# Changing a nanobody against a nuclear transport factor 2 family protein

The target is a nuclear transport factor 2 family protein from Rhodobacterales.

Target sequence: MTHPLPAPIAGYIEEDNAGGDTARWFAEDAEVRDEGSTHEGREAIATWKRAAHAAYDYRSAVTGVEPGAAEGQLIVTCHVTGSFPGGEVMLRYRFTLDDGLIARLEIAP

Starting nanobody, numbered sequentially along the chain: EVQLVESGGGLVQTGDSLRLSCAASGSLSSFDISAWFRQAPGKQRELVARVRLGGVPDYADFAKVRFTISRDTAKQTVYLQMSSLRPEDTAVYYCAVFRSFSVYWGQGTQVTVSS

The two are predicted to dock like this:
């Protein structure tokens, strides 16, 4: 079953694939948790995405969307391809939305 | 969790050389990319150089002639050798390592190049 992507999630993925400004889709005090790294606030999130794009050439394709366990949470599964070891990976993006923006993003395989 | 500590920054004159060091508290071989970034006042942090584990280095256009990145995995240290420095190289230089799209930053070391 496919859930529609809320605008901030769709916008984030589109901007991330374009190498554009992803921070606008996050709440001012949002956080991203990724493999034990935490990035708090829009400035840190923007720095993280620019560094990731400088280090890797990659693209994400959404392959699944399902509701998360918590209120306001969606789990988006992405097939990520690029210039990293193995050339591809499946990642689960656990988004928590608040007031039309991303309040938290947790990324794991 | 890795800790990265940069050193070797300072005030130098145009044309000088400078070597930056980045000491890691853990094994660099557990990360797929080691890199140097820089951030000048009022600008976004930008890549200077990167090196993949077991690979050849890659450089930003402004750095490819004048800068050399290297790794010493026995000493858990990443280096940036800078030569022919120019005032526009003035920035805080950050060591970074990457694993699975996660970036881990050092605190940065200031490099200031006077004319």
């Amino acid at each position: 079953m496919t859930h529609p992507l809320p605008a901030p999630i769709a916008g984030y993925i589109e901007e991330d694939n374009a190498g554009g400004d992803t921070a606008r889709w996050f709440a001012e005090d949002a956080e991203v948790r990724d493999e034990g790294s935490t990035h708090e606030g829009r400035e840190a999130i923007a720095t993280w995405k620019r560094a990731a794009h400088a280090a890797y050439d990659y693209r994400s394709a959404v392959t699944g969307v399902e509701p998360g366990a918590a209120e306001g949470q969606l789990i988006v599964t992405c097939h990520v391809t690029g210039s990293f070891p193995g050339g591809e990976v499946m990642l689960r993006y656990r988004f928590t939305l608040d007031d039309g923006l991303i309040a938290r993003l947790e990324i794991a395989p | 969790e890795v800790q990265l500590v940069e050193s070797g920054g300072g005030l130098v004159q145009t044309g000088d050389s400078l070597r930056l060091s980045c000491a890691a508290s853990g094994s660099l071989s557990s990360f797929d990319i080691s890199a140097w970034f820089r951030q000048a006042p009022g600008k976004q942090r930008e890549l200077v150089a990167r090196v993949r584990l077991g690979g050849v280095p890659d450089y930003a256009d402004f750095a490819k002639v004048r800068f050399t990145i290297s790794r010493d995995t026995a000493k858990q240290t990443v280096y940036l050798q800078m030569s022919s420095l120019r005032p526009e190289d003035t920035a805080v230089y950050y060591c970074a390592v990457f694993r699975s799209f996660s970036v881990y930053w050092g605190q940065g070391t200031q490099v200031t190049v006077s004319s």

Every structure here is modeled and every binding effect is a prediction, with nothing measured.

## Variant 1

The binder changes from I to V at position 33 in CDR1 and from S to L at position 100 in CDR3. Predicted engagement of the target intensifies greatly. V33 rests against the target's A55 and Y56, as I33 does. Where S100 only grazes Y56, L100 hydrogen-bonds to it through the binder's backbone. That suggests position 100 matters more, though this pair cannot prove it. Both changes are kept, making this the incumbent, the best design so far.

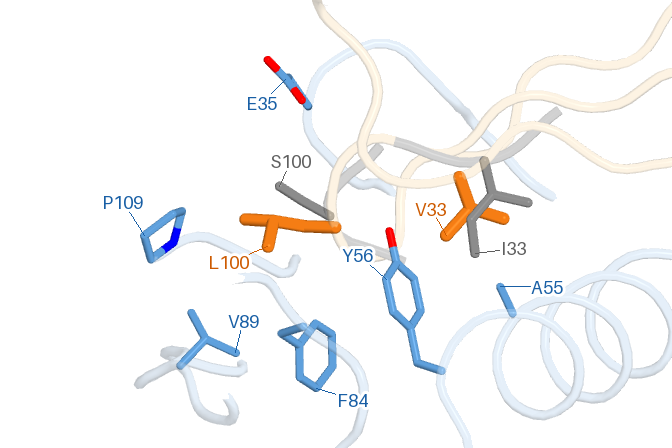
I to V at position 33 and S to L at position 100 near the target's A55, Y56 and F84, with old side chains gray, new ones orange and target residues blue. Throughout, dashed lines are the polar contacts of just the one model drawn; the text goes by what most predictions agree on, which may be fewer bonds.

## Variant 2

With F to L at position 98 and L to M at position 100, both in CDR3, the variant is predicted to bind worse. L98 still meets the target's A51, A55 and Y56, and M100 adds packing against its F84 and V89, but the binder's F101 leaves Y56. Leucine may cover the helical alanines less well than a flat ring, although either change could be responsible. The incumbent stays.

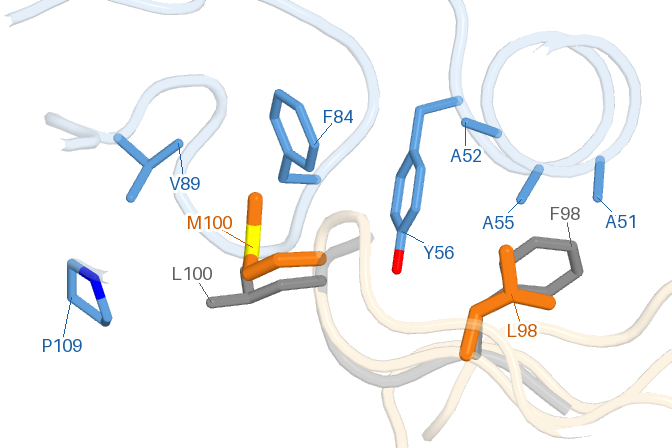
F to L at position 98 and L to M at position 100, with the target's A51, A55, Y56, F84 and V89.

## Variant 3

Computed for L to V at position 100 with V to A at position 103: weaker binding. V100 keeps the backbone hydrogen bond to the target's Y56 and touches its L91. A103, however, hardly reaches the target's S37, to which V103 makes a backbone hydrogen bond. Two smaller side chains may seat CDR3 less firmly. Neither is kept.

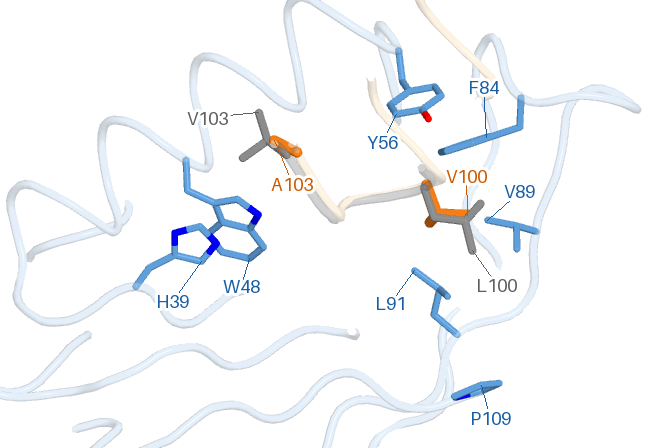
L to V at position 100 and V to A at position 103, with the target's W48, Y56 and L91.

## Variant 4

Once S to L at position 102 is in the sequence, predicted affinity is higher. Serine hydrogen-bonds to the target's D34 and E35. Leucine lies against both and bonds to D34 through its own backbone, while the binder's L100 gains contact with the target's L91. Acidic residues have carbon atoms to pack against too, and this fit apparently outweighs losses elsewhere, including a salt bridge from the binder's R50 to the target's D57. This becomes the incumbent.

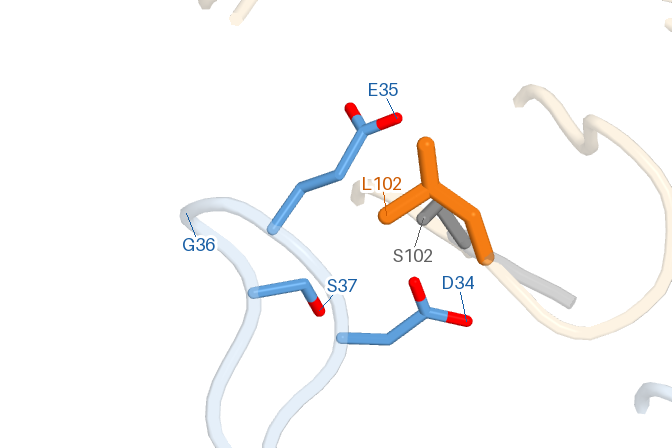
S to L at position 102, beside the target's D34 and E35.

## Variant 5

Under V to N at position 33, predicted engagement stays about the same. Valine packs against the target's Y56, whereas asparagine hydrogen-bonds to it. Tyrosine offers both a ring and a hydroxyl, which may explain why either partner serves. The incumbent keeps V33.

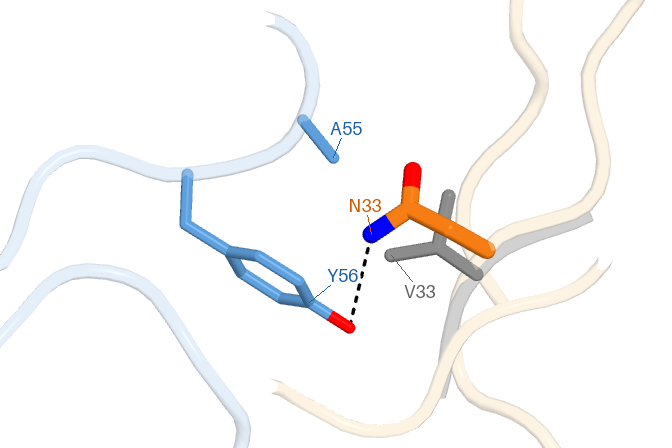
V to N at position 33, beside the target's A55 and Y56.

## Variant 6

Here is the forecast for Y to S at position 104: much worse binding. The tyrosine lies against the target's S37, while serine finds no lasting contact. The binder's L100 also loses the target's F84 and L91, so the large ring may help position the rest of CDR3. Y104 stays.

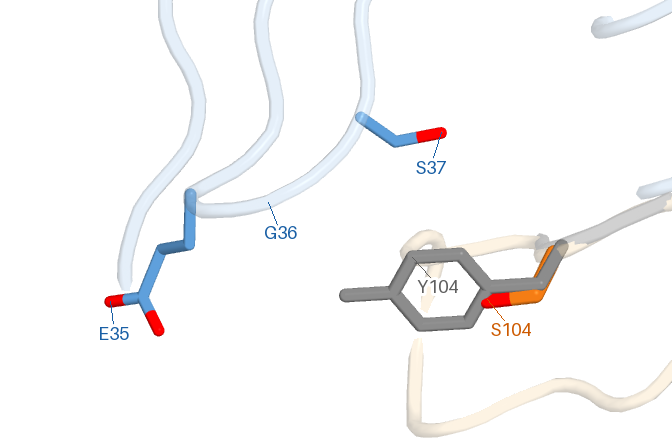
Y to S at position 104, near the target's G36 and S37.

## Variant 7

Computed for F to V at position 98 with R to P at position 99: far weaker binding. In the incumbent, F98 covers the target's A51, A55 and Y56, and R99 forms a salt bridge with its E35. The variant cannot be placed reliably, so its contacts are unknown. Losing the ring, losing the charge or constraining the backbone with proline could each contribute. Both changes are dropped.

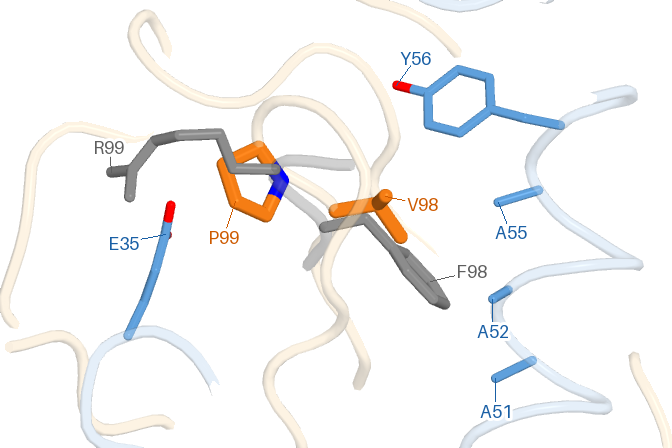
F to V at position 98 and R to P at position 99, with the target's E35, A51, A55 and Y56.

## Variant 8

With L to S at position 100 restoring the starting residue, expected affinity is much lower. L100 bonds to the target's Y56 through its backbone and packs against F84 and L91. Serine only brushes this patch, and the binder's L102 loses its bond to the target's D34. This single change isolates the value of leucine, probably as a nonpolar anchor for the loop. L100 stays.

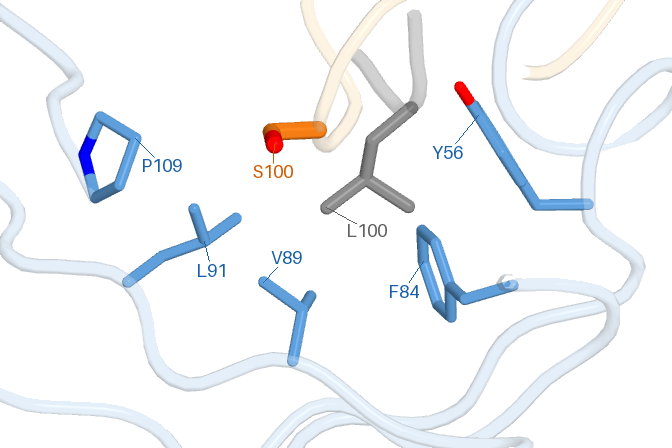
L to S at position 100, near the target's Y56, F84 and L91.

## Variant 9

After F to M at position 101 and Y to T at position 104, predicted engagement wanes. F101 sits among the target's W48, Y58, L91 and I107. Methionine keeps Y58 and L91 but trades the other packing for Y56 and F84, while T104 hydrogen-bonds to the target's S37 instead of lying against it. Rigid rings may fit these sites better, but the two effects cannot be separated. The incumbent stands.

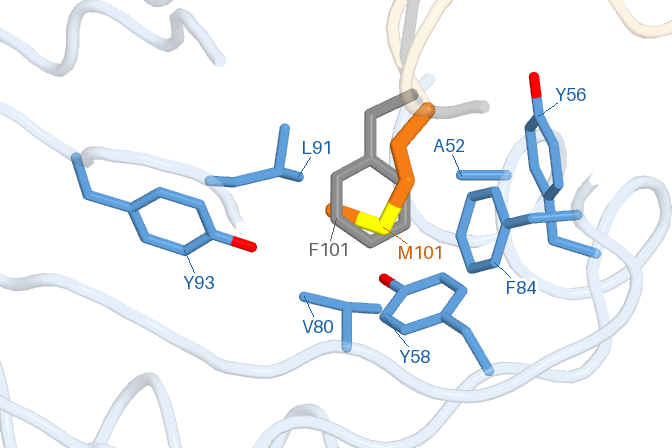
F to M at position 101, among the target's Y56, Y58, F84 and L91.

## Variant 10

As for R to T at position 99, the variant is predicted to bind far worse. Threonine is short and uncharged, so it cannot reproduce arginine's salt bridge to the target's E35, and no trustworthy binding arrangement emerges. The charge pair may help orient CDR3. R99 is retained.

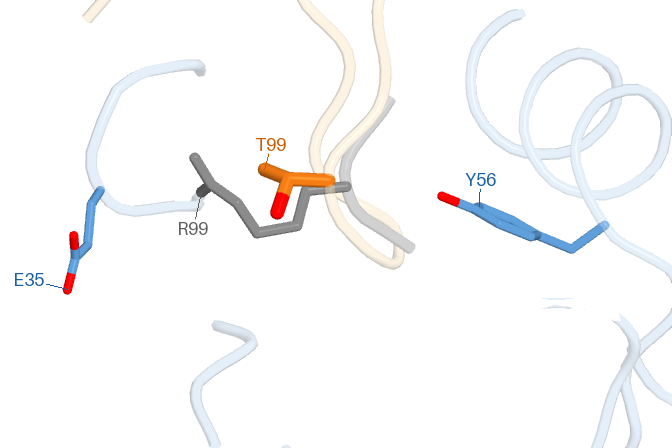
R to T at position 99, with the target's E35 and Y56.

## Variant 11

Computed for L to V at position 102: much weaker binding. Valine still touches the target's D34 but lacks leucine's backbone bond to it and its packing on E35. Being nonpolar is evidently not enough, perhaps because valine is shorter and branches next to the backbone. L102 stays.

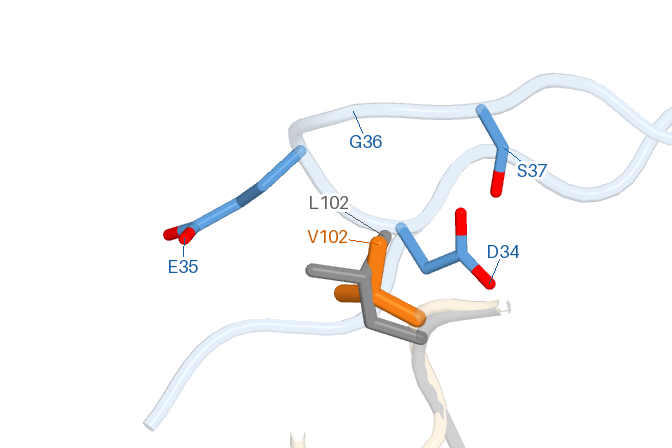
L to V at position 102, beside the target's D34 and E35.

## Variant 12

Once F to R at position 98 is made, predicted affinity is far lower. The variant has no dependable modeled position on the target. F98 faces the target's A51, A55 and Y56, a largely nonpolar surface that probably offers little compensation for burying a charge. The incumbent keeps F98.

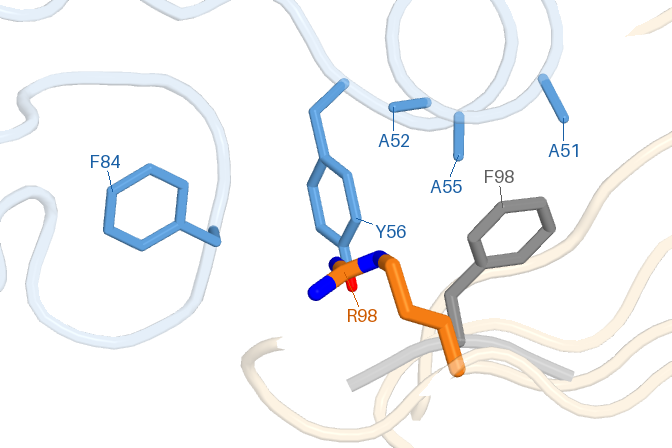
F to R at position 98, laid onto the earlier design's pose beside the target's A51, A55 and Y56.

## Variant 13

With L to H at position 102, modeled engagement falls sharply. Like leucine, histidine packs against the target's D34 and E35, and it even hydrogen-bonds to the E35 backbone. Yet the backbone bonds from binder position 102 to D34 and from the binder's V103 to the target's S37 disappear. The ring may push the loop out of alignment. L102 remains.

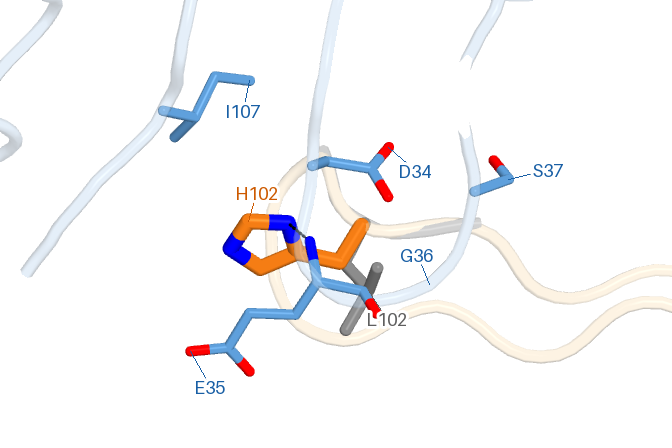
L to H at position 102, with the target's D34, E35 and S37.

## Variant 14

Here is the prediction for F to K at position 101 with Y to H at position 104: much worse binding. Lysine forms a salt bridge with the target's D16 and a hydrogen bond with Y93, but it approaches the like-charged K49 and gives up phenylalanine's packing on W48, L91 and I107. H104 scarcely meets the target's S37. The new polar contacts apparently cannot repay the combined losses, and neither change is kept.

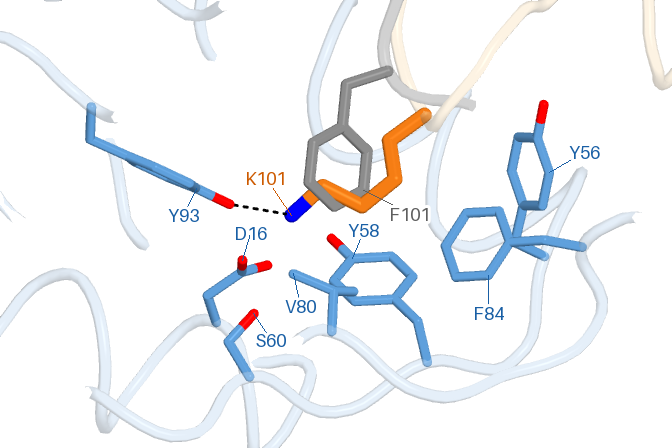
F to K at position 101, among the target's D16, Y58, F84 and Y93.

## Variant 15

Computed for L to P at position 100 with F to N at position 101: far weaker binding. Proline touches the target's F84 and V89 but has no backbone NH to donate, and the bond to Y56 is lost. Asparagine retains only the target's L91 from phenylalanine's pocket and loses the backbone bond to W48. Both sites seem less well anchored, so the incumbent stays.

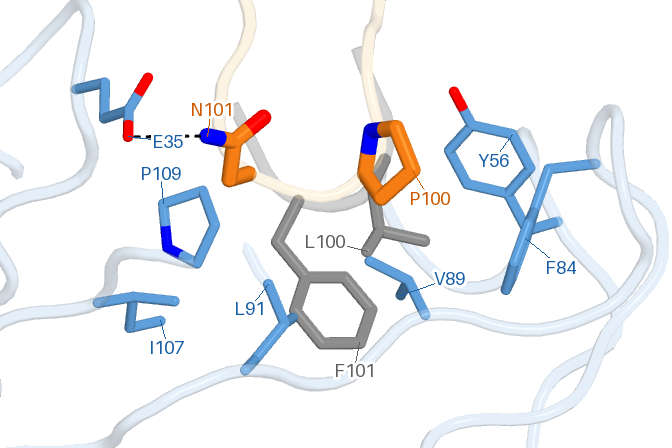
L to P at position 100 and F to N at position 101, with the target's Y56, F84, V89 and L91.

## Variant 16

Once R to Y at position 52 in CDR2 joins R to T at position 99, expected affinity is much lower. The incumbent's R52 only skims the target's A55 and S83, while R99 pairs with E35. No reliable complex emerges for the variant. Since T99 has that effect alone, little can be learned about Y52. Both are discarded.

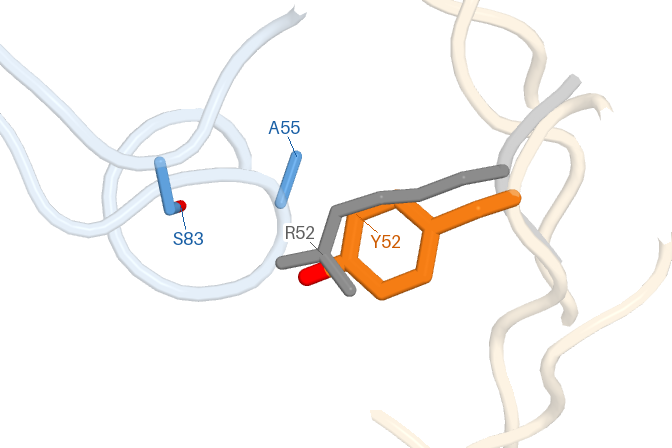
R to Y at position 52, near the target's A55 and S83.

## Variant 17

With R to I at position 50 in CDR2, predicted engagement strengthens. Arginine hydrogen-bonds to the backbone of the target's A54 and A55, whereas isoleucine packs against A55. The binder's R52 now bonds to the A55 backbone, and its V103 gains packing on the target's W48. A nonpolar side chain may suit this alanine-rich helix end, with R52 taking over the polar role. This becomes the incumbent.

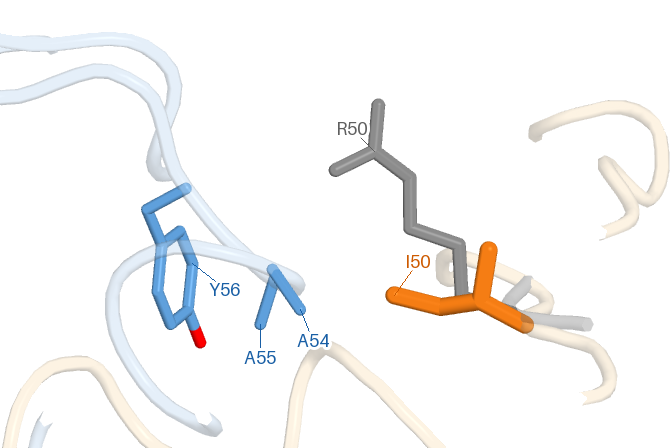
R to I at position 50, beside the target's A54 and A55.

## Variant 18

As for R to V at position 52, the variant is predicted to bind much worse. Valine makes no stable contact, and arginine's hydrogen bond to the target's A55 backbone is gone. With I50 in place, R52 may be needed to satisfy the exposed carbonyl at the helix end. The incumbent stands.

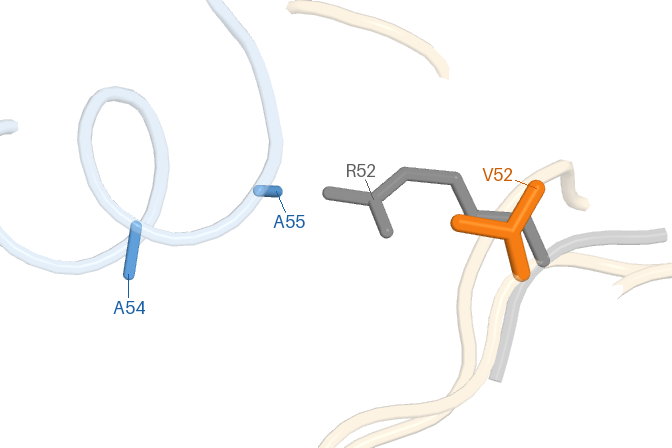
R to V at position 52, near the target's A54 and A55.

## The resulting design

Variant 17 is the best overall, carrying V33, I50, L100 and L102. It is predicted to bind far better than the starting nanobody, and its interface is modeled with confidence.

Final sequence: EVQLVESGGGLVQTGDSLRLSCAASGSLSSFDVSAWFRQAPGKQRELVAIVRLGGVPDYADFAKVRFTISRDTAKQTVYLQMSSLRPEDTAVYYCAVFRLFLVYWGQGTQVTVSS

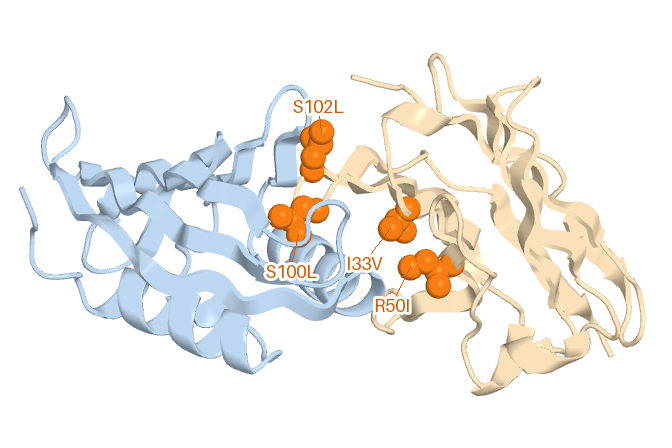
The whole final complex, with the target pale blue, the binder pale orange and the side chains that differ from the start as orange spheres.

## What this target wants from a binder

The predictions favor an interface carried mainly by CDR3, with large nonpolar side chains on the target's hydrophobic surface. The binder's F98 covers the target's A51, A55 and Y56, and L100 meets Y56 and F84. F101 fits among the target's Y58, V80, L91 and I107, and V103 rests on W48, though neither binder position is tested alone.

Along the target's D34 to S37 stretch, the models favor R99 for its salt bridge to E35, L102 for its fit against D34 and E35, and the large ring of Y104 over G36 and S37. At the target's A55, they favor nonpolar I50 paired with the hydrogen-bonding R52. Binder position 33 is more forgiving, accepting valine or asparagine.

The predictions argue against arginine at binder position 98, threonine at 99, serine at 100 or 104, valine or histidine at 102, and valine at 52. New hydrogen bonds or salt bridges do not rescue variants that also lose packing or the backbone bonds holding CDR3 against the target.